# Binding a helical surface of mixed grease and charge

How do you cover an oily patch when nearly everything around it is charged? The target here, a protein from Cyanophyceae similar to Q55878, presents aromatic and aliphatic side chains between an acidic stretch and a group of basic residues. A binder has to shield the nonpolar surface from water while living with charges of both signs.

The target sequence: MQTKPLESNTTNLIKLRSSQPESLKAMIQTDLNNRLRDLESGLQKTQARLKQFETQYQWSTEQFVDLFTNDQLQHSEDFDEWLGESWMLDKIQQKIAIIKEIEFVD

The starting design, an 84-residue minibinder: GLNPAEKEAGGRAVRRQVKRLARTLIRAAPRMSPEALRAIKNQFRGLRDFAKNRLEDPLLAEFAEDLMDDVQELIEEAKAAEAS

Structure prediction before any mutation:
Amino acid sequence: MQTKPLESNTTNLIKLRSSQPESLKAMIQTDLNNRLRDLESGLQKTQARLKQFETQYQWSTEQFVDLFTNDQLQHSEDFDEWLGESWMLDKIQQKIAIIKEIEFVD
Amino acid sequence: GLNPAEKEAGGRAVRRQVKRLARTLIRAAPRMSPEALRAIKNQFRGLRDFAKNRLEDPLLAEFAEDLMDDVQELIEEAKAAEAS
Repeated sequence: MQTKPLESNTTNLIKLRSSQPESLKAMIQTDLNNRLRDLESGLQKTQARLKQFETQYQWSTEQFVDLFTNDQLQHSEDFDEWLGESWMLDKIQQKIAIIKEIEFVD
Repeated sequence: GLNPAEKEAGGRAVRRQVKRLARTLIRAAPRMSPEALRAIKNQFRGLRDFAKNRLEDPLLAEFAEDLMDDVQELIEEAKAAEAS
């Protein structure tokens, strides 16, 4: 597996070398599909947890993060958990987006 | 290994500790030294290892590793600020 380069000139392209390139492509596509399925399952669970907090406190998660960031909330286990779920949602969404935009080019 | 109830309780505990560390970073990272940030990164490493090996929750382990990467970026920013 290859990470994206940090330099902007070729940031959107990764090259792989293999003696069996079509077999490698098929294995990668299968693994990416499996990973996307797992990420989408995690997304649904994270969204459900966030919805539970939003219903309980009658704030959107965006409102909660703003209050937390501006130090307008007392510490509580619920608020620590809510913040972490919002971060987990963000990371999961980023990974789903990365996978969905992949194109295998010739 | 851990039974399903123990894994569920452990997962909640990992999520709580990740969230406490995240709160610290959100409020204080611009003021933290590289040494303090490294201590936070090491705590995330321990949570990642526990989530991966004992809870067998790869998505939670991956989340902890993502946060280690975020903290590493903060460490580099803090080192650059000290050098200026």

All structures and binding outcomes here are computed, and none is measured. Each design is built on and compared with the incumbent, the best design so far. Substitutions always refer to the binder.

At the start, binder helix 1 runs along the target's acidic stretch, from Glu77 to Glu85, and reaches its Phe68. Binder helix 3 lies across target Trp87, Met88, Lys91 and Lys95.

## The target's lysines and tryptophan

Does D66M leave binding intact?

Prediction: No, it impairs binding. On helix 3, binder Asp66 rests against target Lys91 and forms a salt bridge with target Lys95. Methionine has no charge to offer, which may explain the loss, although the variant cannot be placed reliably on the target.

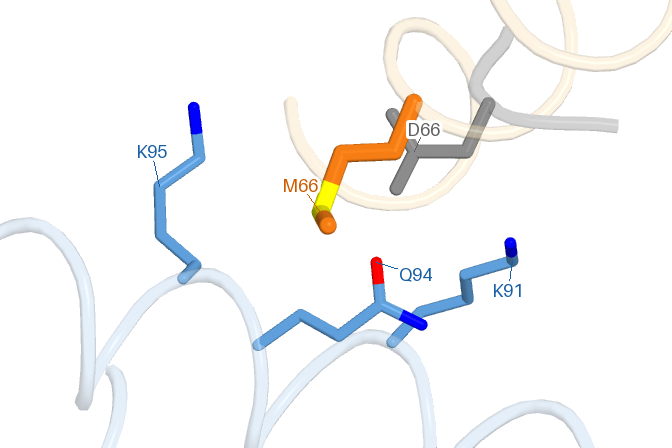
D66M, with the old side chain in gray, the new one in orange, and target Lys91, Gln94 and Lys95 in blue. Each close-up shows one of several predicted models, with close polar atoms joined by dashes; the discussion ignores those that don't recur across predictions.

Does R16N+A22V affect how the binder binds the target?

Prediction: It seems to, and binding weakens sharply. In the incumbent, binder Arg16 pairs with target Glu77, and binder Ala22 sits against target Trp87. Asparagine removes a charge, while valine adds branched bulk beside the ring. No dependable bound structure emerges, and either substitution could be responsible.

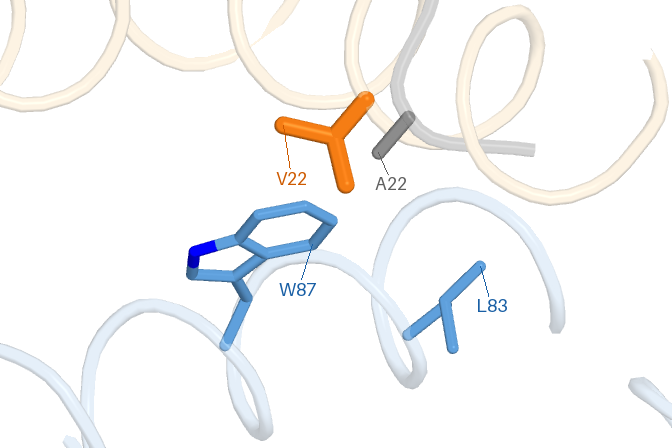
A22V with target Leu83 and Trp87.

Is the R15Y+L67K variant worth pursuing for binding?

Prediction: No, it binds far worse. Binder Arg15 starts close to a like charge, target Arg49, while binder Leu67 lies against target Trp87. Trading that leucine for lysine plausibly spoils a nonpolar contact, but the tyrosine's effect cannot be separated out, and the new arrangement is uncertain.

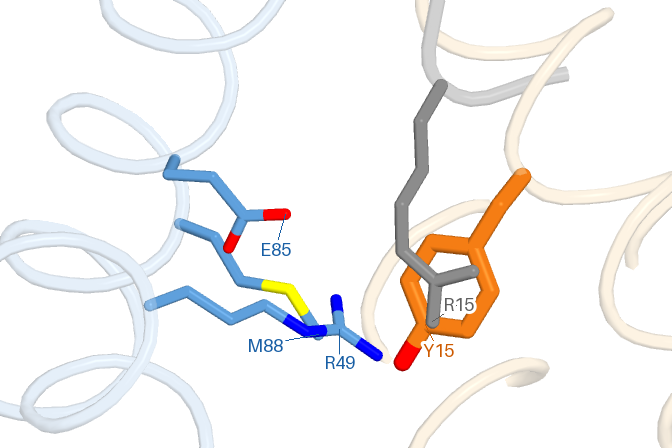
R15Y with target Arg49, Glu85 and Met88.

If the D70K variant were made, would it lose grip on the target?

Prediction: Yes, its grip would loosen greatly. Binder Asp70 forms a salt bridge with target Lys91. The variant has no trustworthy placement, but reversing the charge probably turns attraction into repulsion. The starting design is still the incumbent.

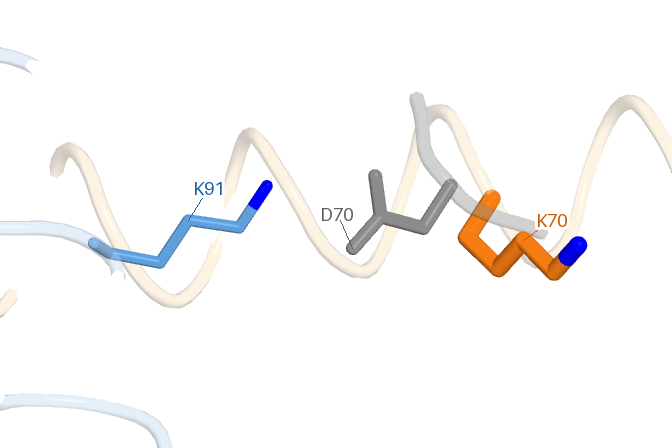
D70K with target Lys91.

## Where helix 1 meets the target's Phe68

Is K19E+R23V likely to hurt the interaction with the target?

Prediction: No, the interaction probably stays the same. Binder Lys19 lies along target Asp80, Glu81 and Gly84, hydrogen-bonding to the Glu81 backbone and pairing with Glu85. Glutamate still touches this stretch but faces like charges at target Glu81 and Glu85. At binder position 23, arginine's contacts with target Phe68 and His75 give way to valine's with Asp80 and Leu83.

Elsewhere, binder Leu59 gains target Leu39, and binder Arg27 loses its salt bridge to target Asp71. New nonpolar contacts may offset the poorer charge match. Neither substitution is kept.

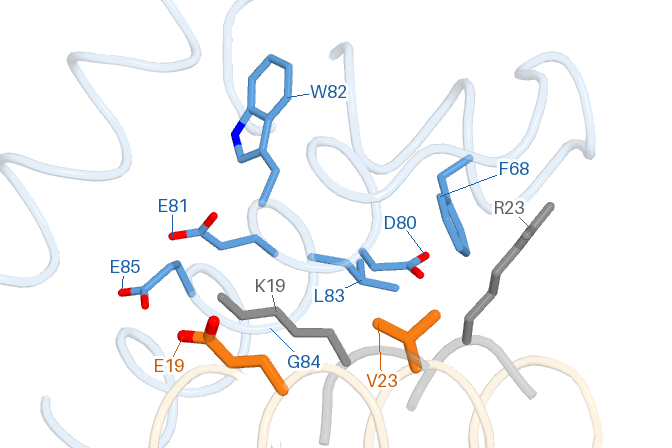
K19E+R23V with target residues including Phe68, Asp80, Glu81, Leu83 and Glu85.

Does R23Y improve binding, or is it a liability?

Prediction: It improves binding greatly, and this design becomes the incumbent. Binder Arg23 touches target Phe68 and His75, whereas tyrosine keeps only Phe68. An aromatic ring is plausibly a better neighbor for that phenylalanine than a charged side chain.

Contacts also shift along helix 1, which may contribute. Binder Arg12, Arg15 and Arg16 now lean on target Glu81, Glu85 and Asp80, respectively. Binder Lys19 leaves target Glu81 and Gly84, and binder Arg20 gives up its salt bridge with target Glu77.

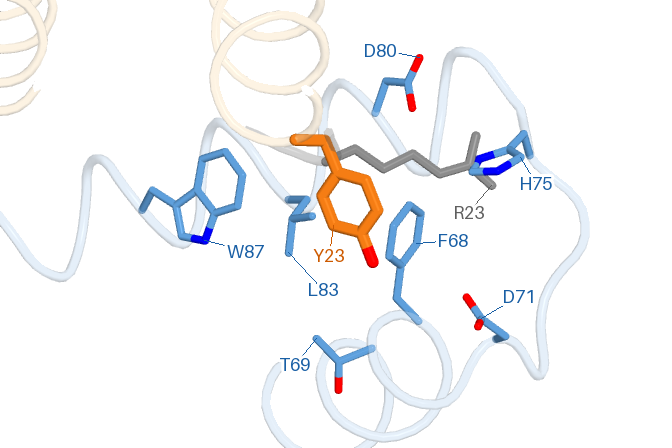
R23Y with target residues including Phe68, Asp71, His75 and Leu83.

Does R27K leave binding intact?

Prediction: Yes, essentially untouched. In the new incumbent, binder Arg27 has no lasting contact with the target, and lysine finds none either. The charge is conserved, so there seems little to gain or lose. The incumbent stands.

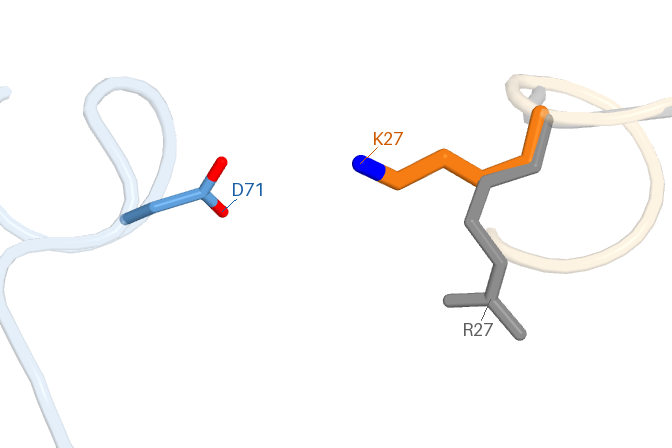
R27K with target Asp71.

## The acidic stretch and its nonpolar neighbors

Does R16H affect how the binder holds the target?

Prediction: It seems to, and binding becomes much weaker. Binder Arg16 lies across target Glu77, Asp80 and Glu81, forming salt bridges with both glutamates. Histidine, shorter and mostly neutral, touches and hydrogen-bonds to Glu77 alone. Binder Arg12 and Arg15 also lose their packing against target Glu81 and Glu85. Binder Lys19 regains a salt bridge with target Glu85, apparently too little to compensate.

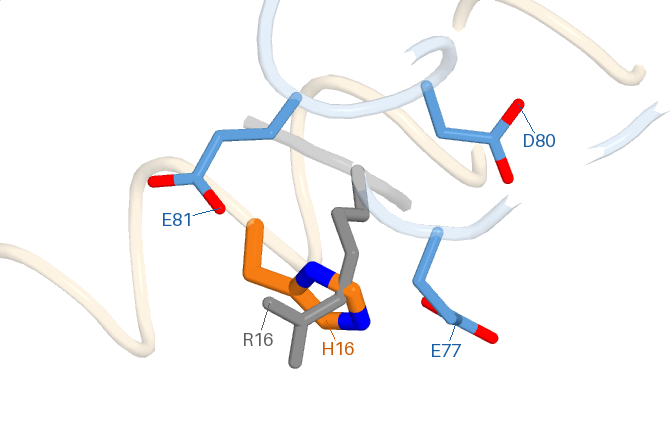
R16H with target Glu77, Asp80 and Glu81.

Is the R15V variant worth pursuing for binding?

Prediction: No, it binds much worse. Binder Arg15, though near target Arg49, now rests on target Glu85 and forms a salt bridge with it. Valine cannot make that bridge, and it branches next to the backbone, a shape that helices accommodate poorly. The trouble may lie in what valine brings as much as in what it replaces, and without a reliable bound structure the cause stays open.

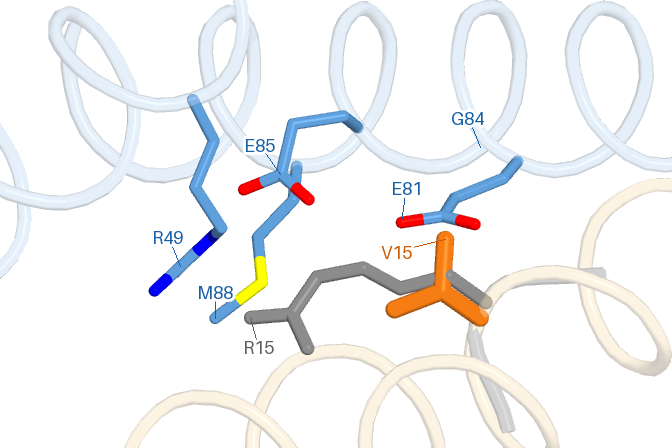
R15V laid onto the earlier design's pose, with target Arg49, Glu81, Gly84, Glu85 and Met88.

If the R15E+F63P variant were made, would it lose grip on the target?

Prediction: Yes, its grip would loosen severely. Glutamate at binder position 15 puts an acid where arginine pairs with target Glu85. Proline removes the ring of binder Phe63 from target Trp87, Met88 and Lys91, and it lacks the backbone hydrogen that helices use for hydrogen bonding. Either could do the damage, and the variant's position is unresolved.

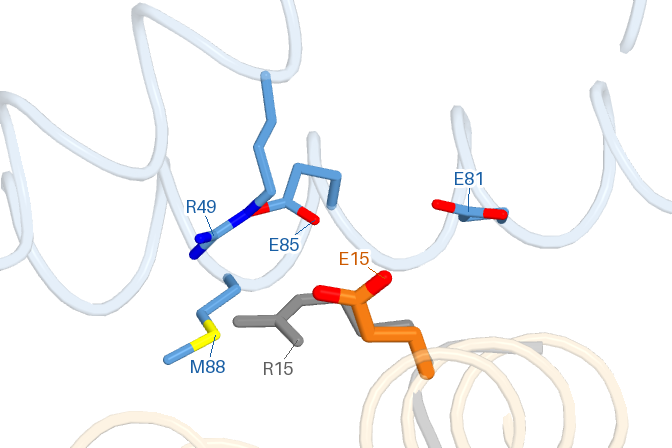
R15E laid onto the earlier design's pose, with target Arg49, Glu81, Glu85 and Met88.

Is R12H likely to hurt the interaction with the target?

Prediction: Yes, it likely hurts a great deal. Binder Arg12 touches target Glu81, and the histidine variant yields no credible bound arrangement. A long, positive side chain may suit this acidic edge, but so modest a contact does not explain the size of the loss.

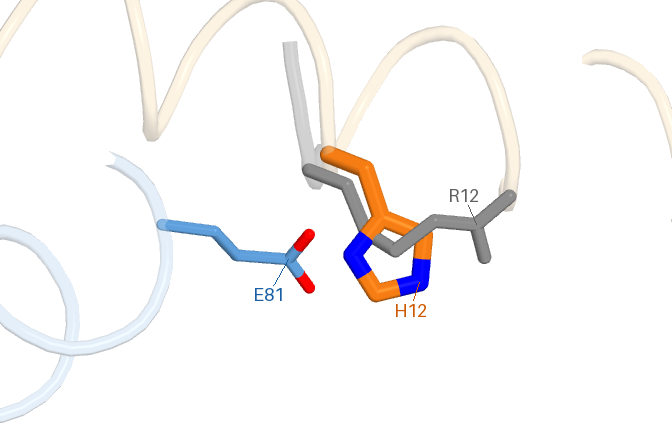
R12H laid onto the earlier design's pose, with target Glu81.

Does F63I improve binding, or is it a liability?

Prediction: It is a serious liability. Binder Phe63 nestles among target Trp87, Met88 and Lys91. Isoleucine is also hydrophobic, so the result suggests that the size and flat face of the ring matter. The variant's own contacts are too uncertain to confirm this.

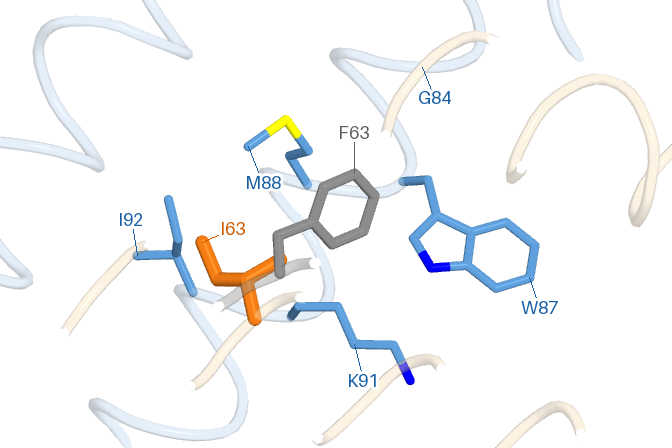
F63I with target Gly84, Trp87, Met88, Lys91 and Ile92.

Does R16S leave binding intact?

Prediction: No, it impairs binding badly. Where binder Arg16 spans target Glu77, Asp80 and Glu81, serine only grazes Asp80. Binder Leu59 picks up target Gly42 and Met88, while binder Lys19 loses target Trp87. As with histidine, the likely problem is lost reach and charge. The incumbent still carries R23Y alone.

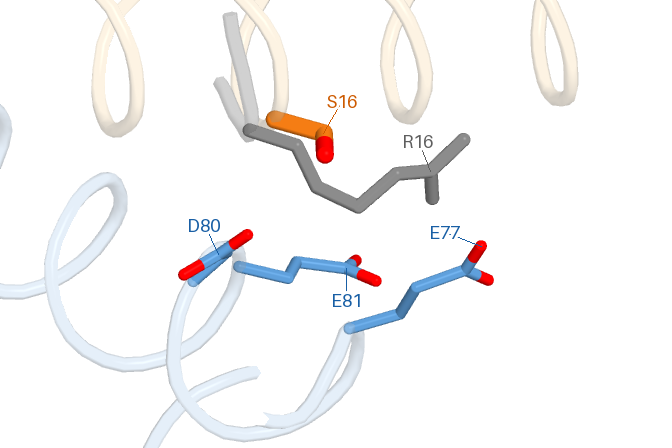
R16S with target Glu77, Asp80 and Glu81.

## Along the face of helix 1

Does K19G+R27K affect how the binder binds the target?

Prediction: It seems to, and binding improves greatly, so both substitutions join the incumbent. Binder Lys19 touches target Phe68, Asp80, Leu83 and Trp87 and forms a salt bridge with Asp80. Glycine merely brushes target Asp80, Leu83 and Gly84. Meanwhile, binder Arg20 gains contact with target Asp80, and binder Ala22 with target Leu83. Binder Lys27, replacing an unengaged arginine, hydrogen-bonds to the backbone of target Thr69 and pairs with target Asp71.

Since R27K alone is neutral, the difference points to K19G, possibly acting together with the new lysine. Removing a long side chain may let the helix settle more snugly. The predicted gain comes even though binder Arg16 loses its salt bridge with target Glu81.

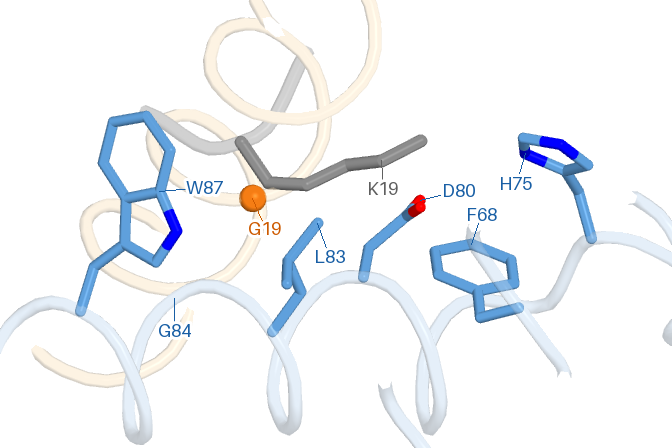
K19G with target Phe68, His75, Asp80, Leu83, Gly84 and Trp87.

Is the R15A+K27R variant worth pursuing for binding?

Prediction: Not for binding, which is about unchanged, so the incumbent stays. Arginine at binder position 27 makes the same bonds to target Thr69 and Asp71 as lysine. Binder Ala15 still touches target Glu85, giving up the salt bridge but also escaping a like charge at target Lys45. Those effects may cancel. Alanine also suits helices better than valine, which could explain the contrast with R15V, although the surrounding sequence differs too.

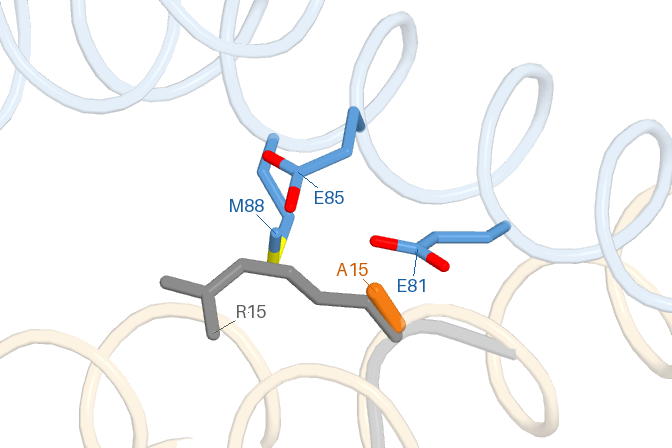
R15A with target Glu81, Glu85 and Met88.

## The aromatic contacts

If the A22L+F63R variant were made, would it lose grip on the target?

Prediction: Yes, its grip would loosen. Binder Ala22 touches target Leu83 and Trp87, whereas leucine keeps only Trp87. Arginine at binder position 63 leaves target Trp87 and Lys91 and lies against Met88, Ile92 and Lys95, near the positive charges of target Arg35 and Lys95. Binder Ile26 also loses target Trp87. Repulsion and poorer cover of the tryptophan are plausible causes, but neither substitution is tested alone.

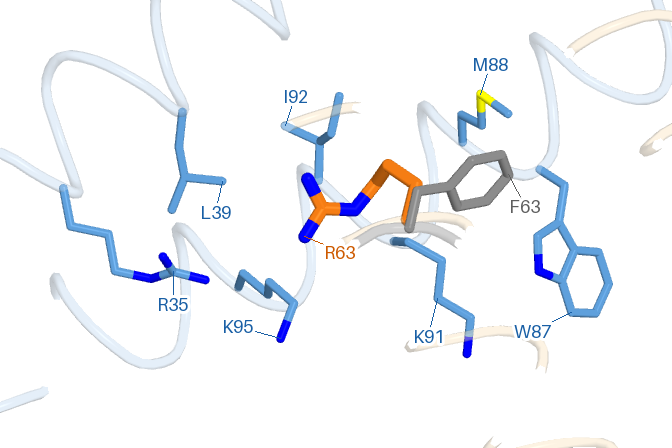
F63R with target residues including Arg35, Trp87, Met88, Ile92 and Lys95.

Is Y23F likely to hurt the interaction with the target?

Prediction: No, the interaction probably stays the same. In this incumbent, binder Tyr23 touches target Phe68 and His75 and hydrogen-bonds to target Asp71. Phenylalanine loses that bond but keeps the ring contacts, and both it and binder Ile26 gain target Leu83. The ring therefore seems more important than the hydroxyl. Tyrosine stays.

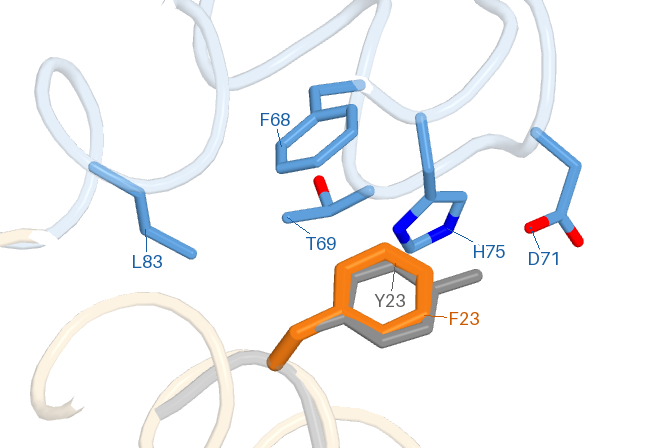
Y23F with target Phe68, Thr69, Asp71, His75 and Leu83.

## The whole interface

The best design overall carries K19G+R23Y+R27K. It is predicted to bind far better than the start, and its interface is modelled with confidence.

Its sequence: GLNPAEKEAGGRAVRRQVGRLAYTLIKAAPRMSPEALRAIKNQFRGLRDFAKNRLEDPLLAEFAEDLMDDVQELIEEAKAAEAS

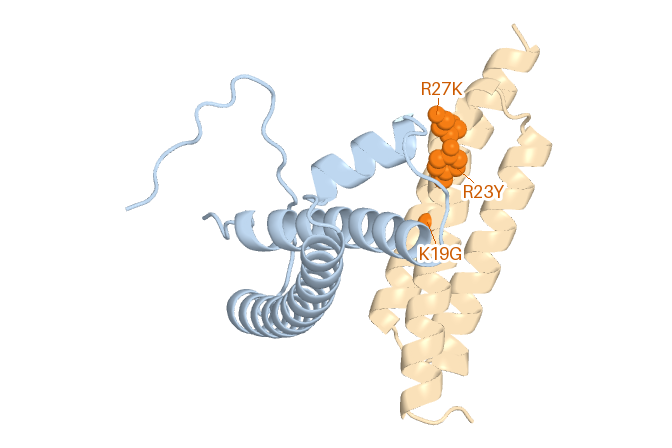
The final complex, with the target in pale blue, the binder in pale orange, and side chains that differ from the start as orange spheres.

What does this target want from a binder? The predictions favor aromatic rings over its nonpolar surface: tyrosine or phenylalanine at binder position 23 against target Phe68, and binder Phe63 against target Trp87 and Met88. Binder Ala22, Ile26, Leu59, Leu60 and Leu67 complete that cover. Glycine is favored over lysine at binder position 19, where leaving room may be worth more than making contacts.

Around the rings, the predictions favor complementary charges. On helix 1, binder Arg12 and Arg16 face the acidic stretch, and either lysine or arginine at position 27 can pair with target Asp71. On helix 3, binder Glu62, Asp66 and Asp70 answer target Arg35, Lys91 and Lys95. Binder position 15 appears to accept alanine in the final setting.

The predictions argue against shortening binder Arg12 or Arg16, placing valine at position 15, neutralizing or reversing the acids at 66 and 70, and giving up the ring at 63, even for hydrophobic isoleucine.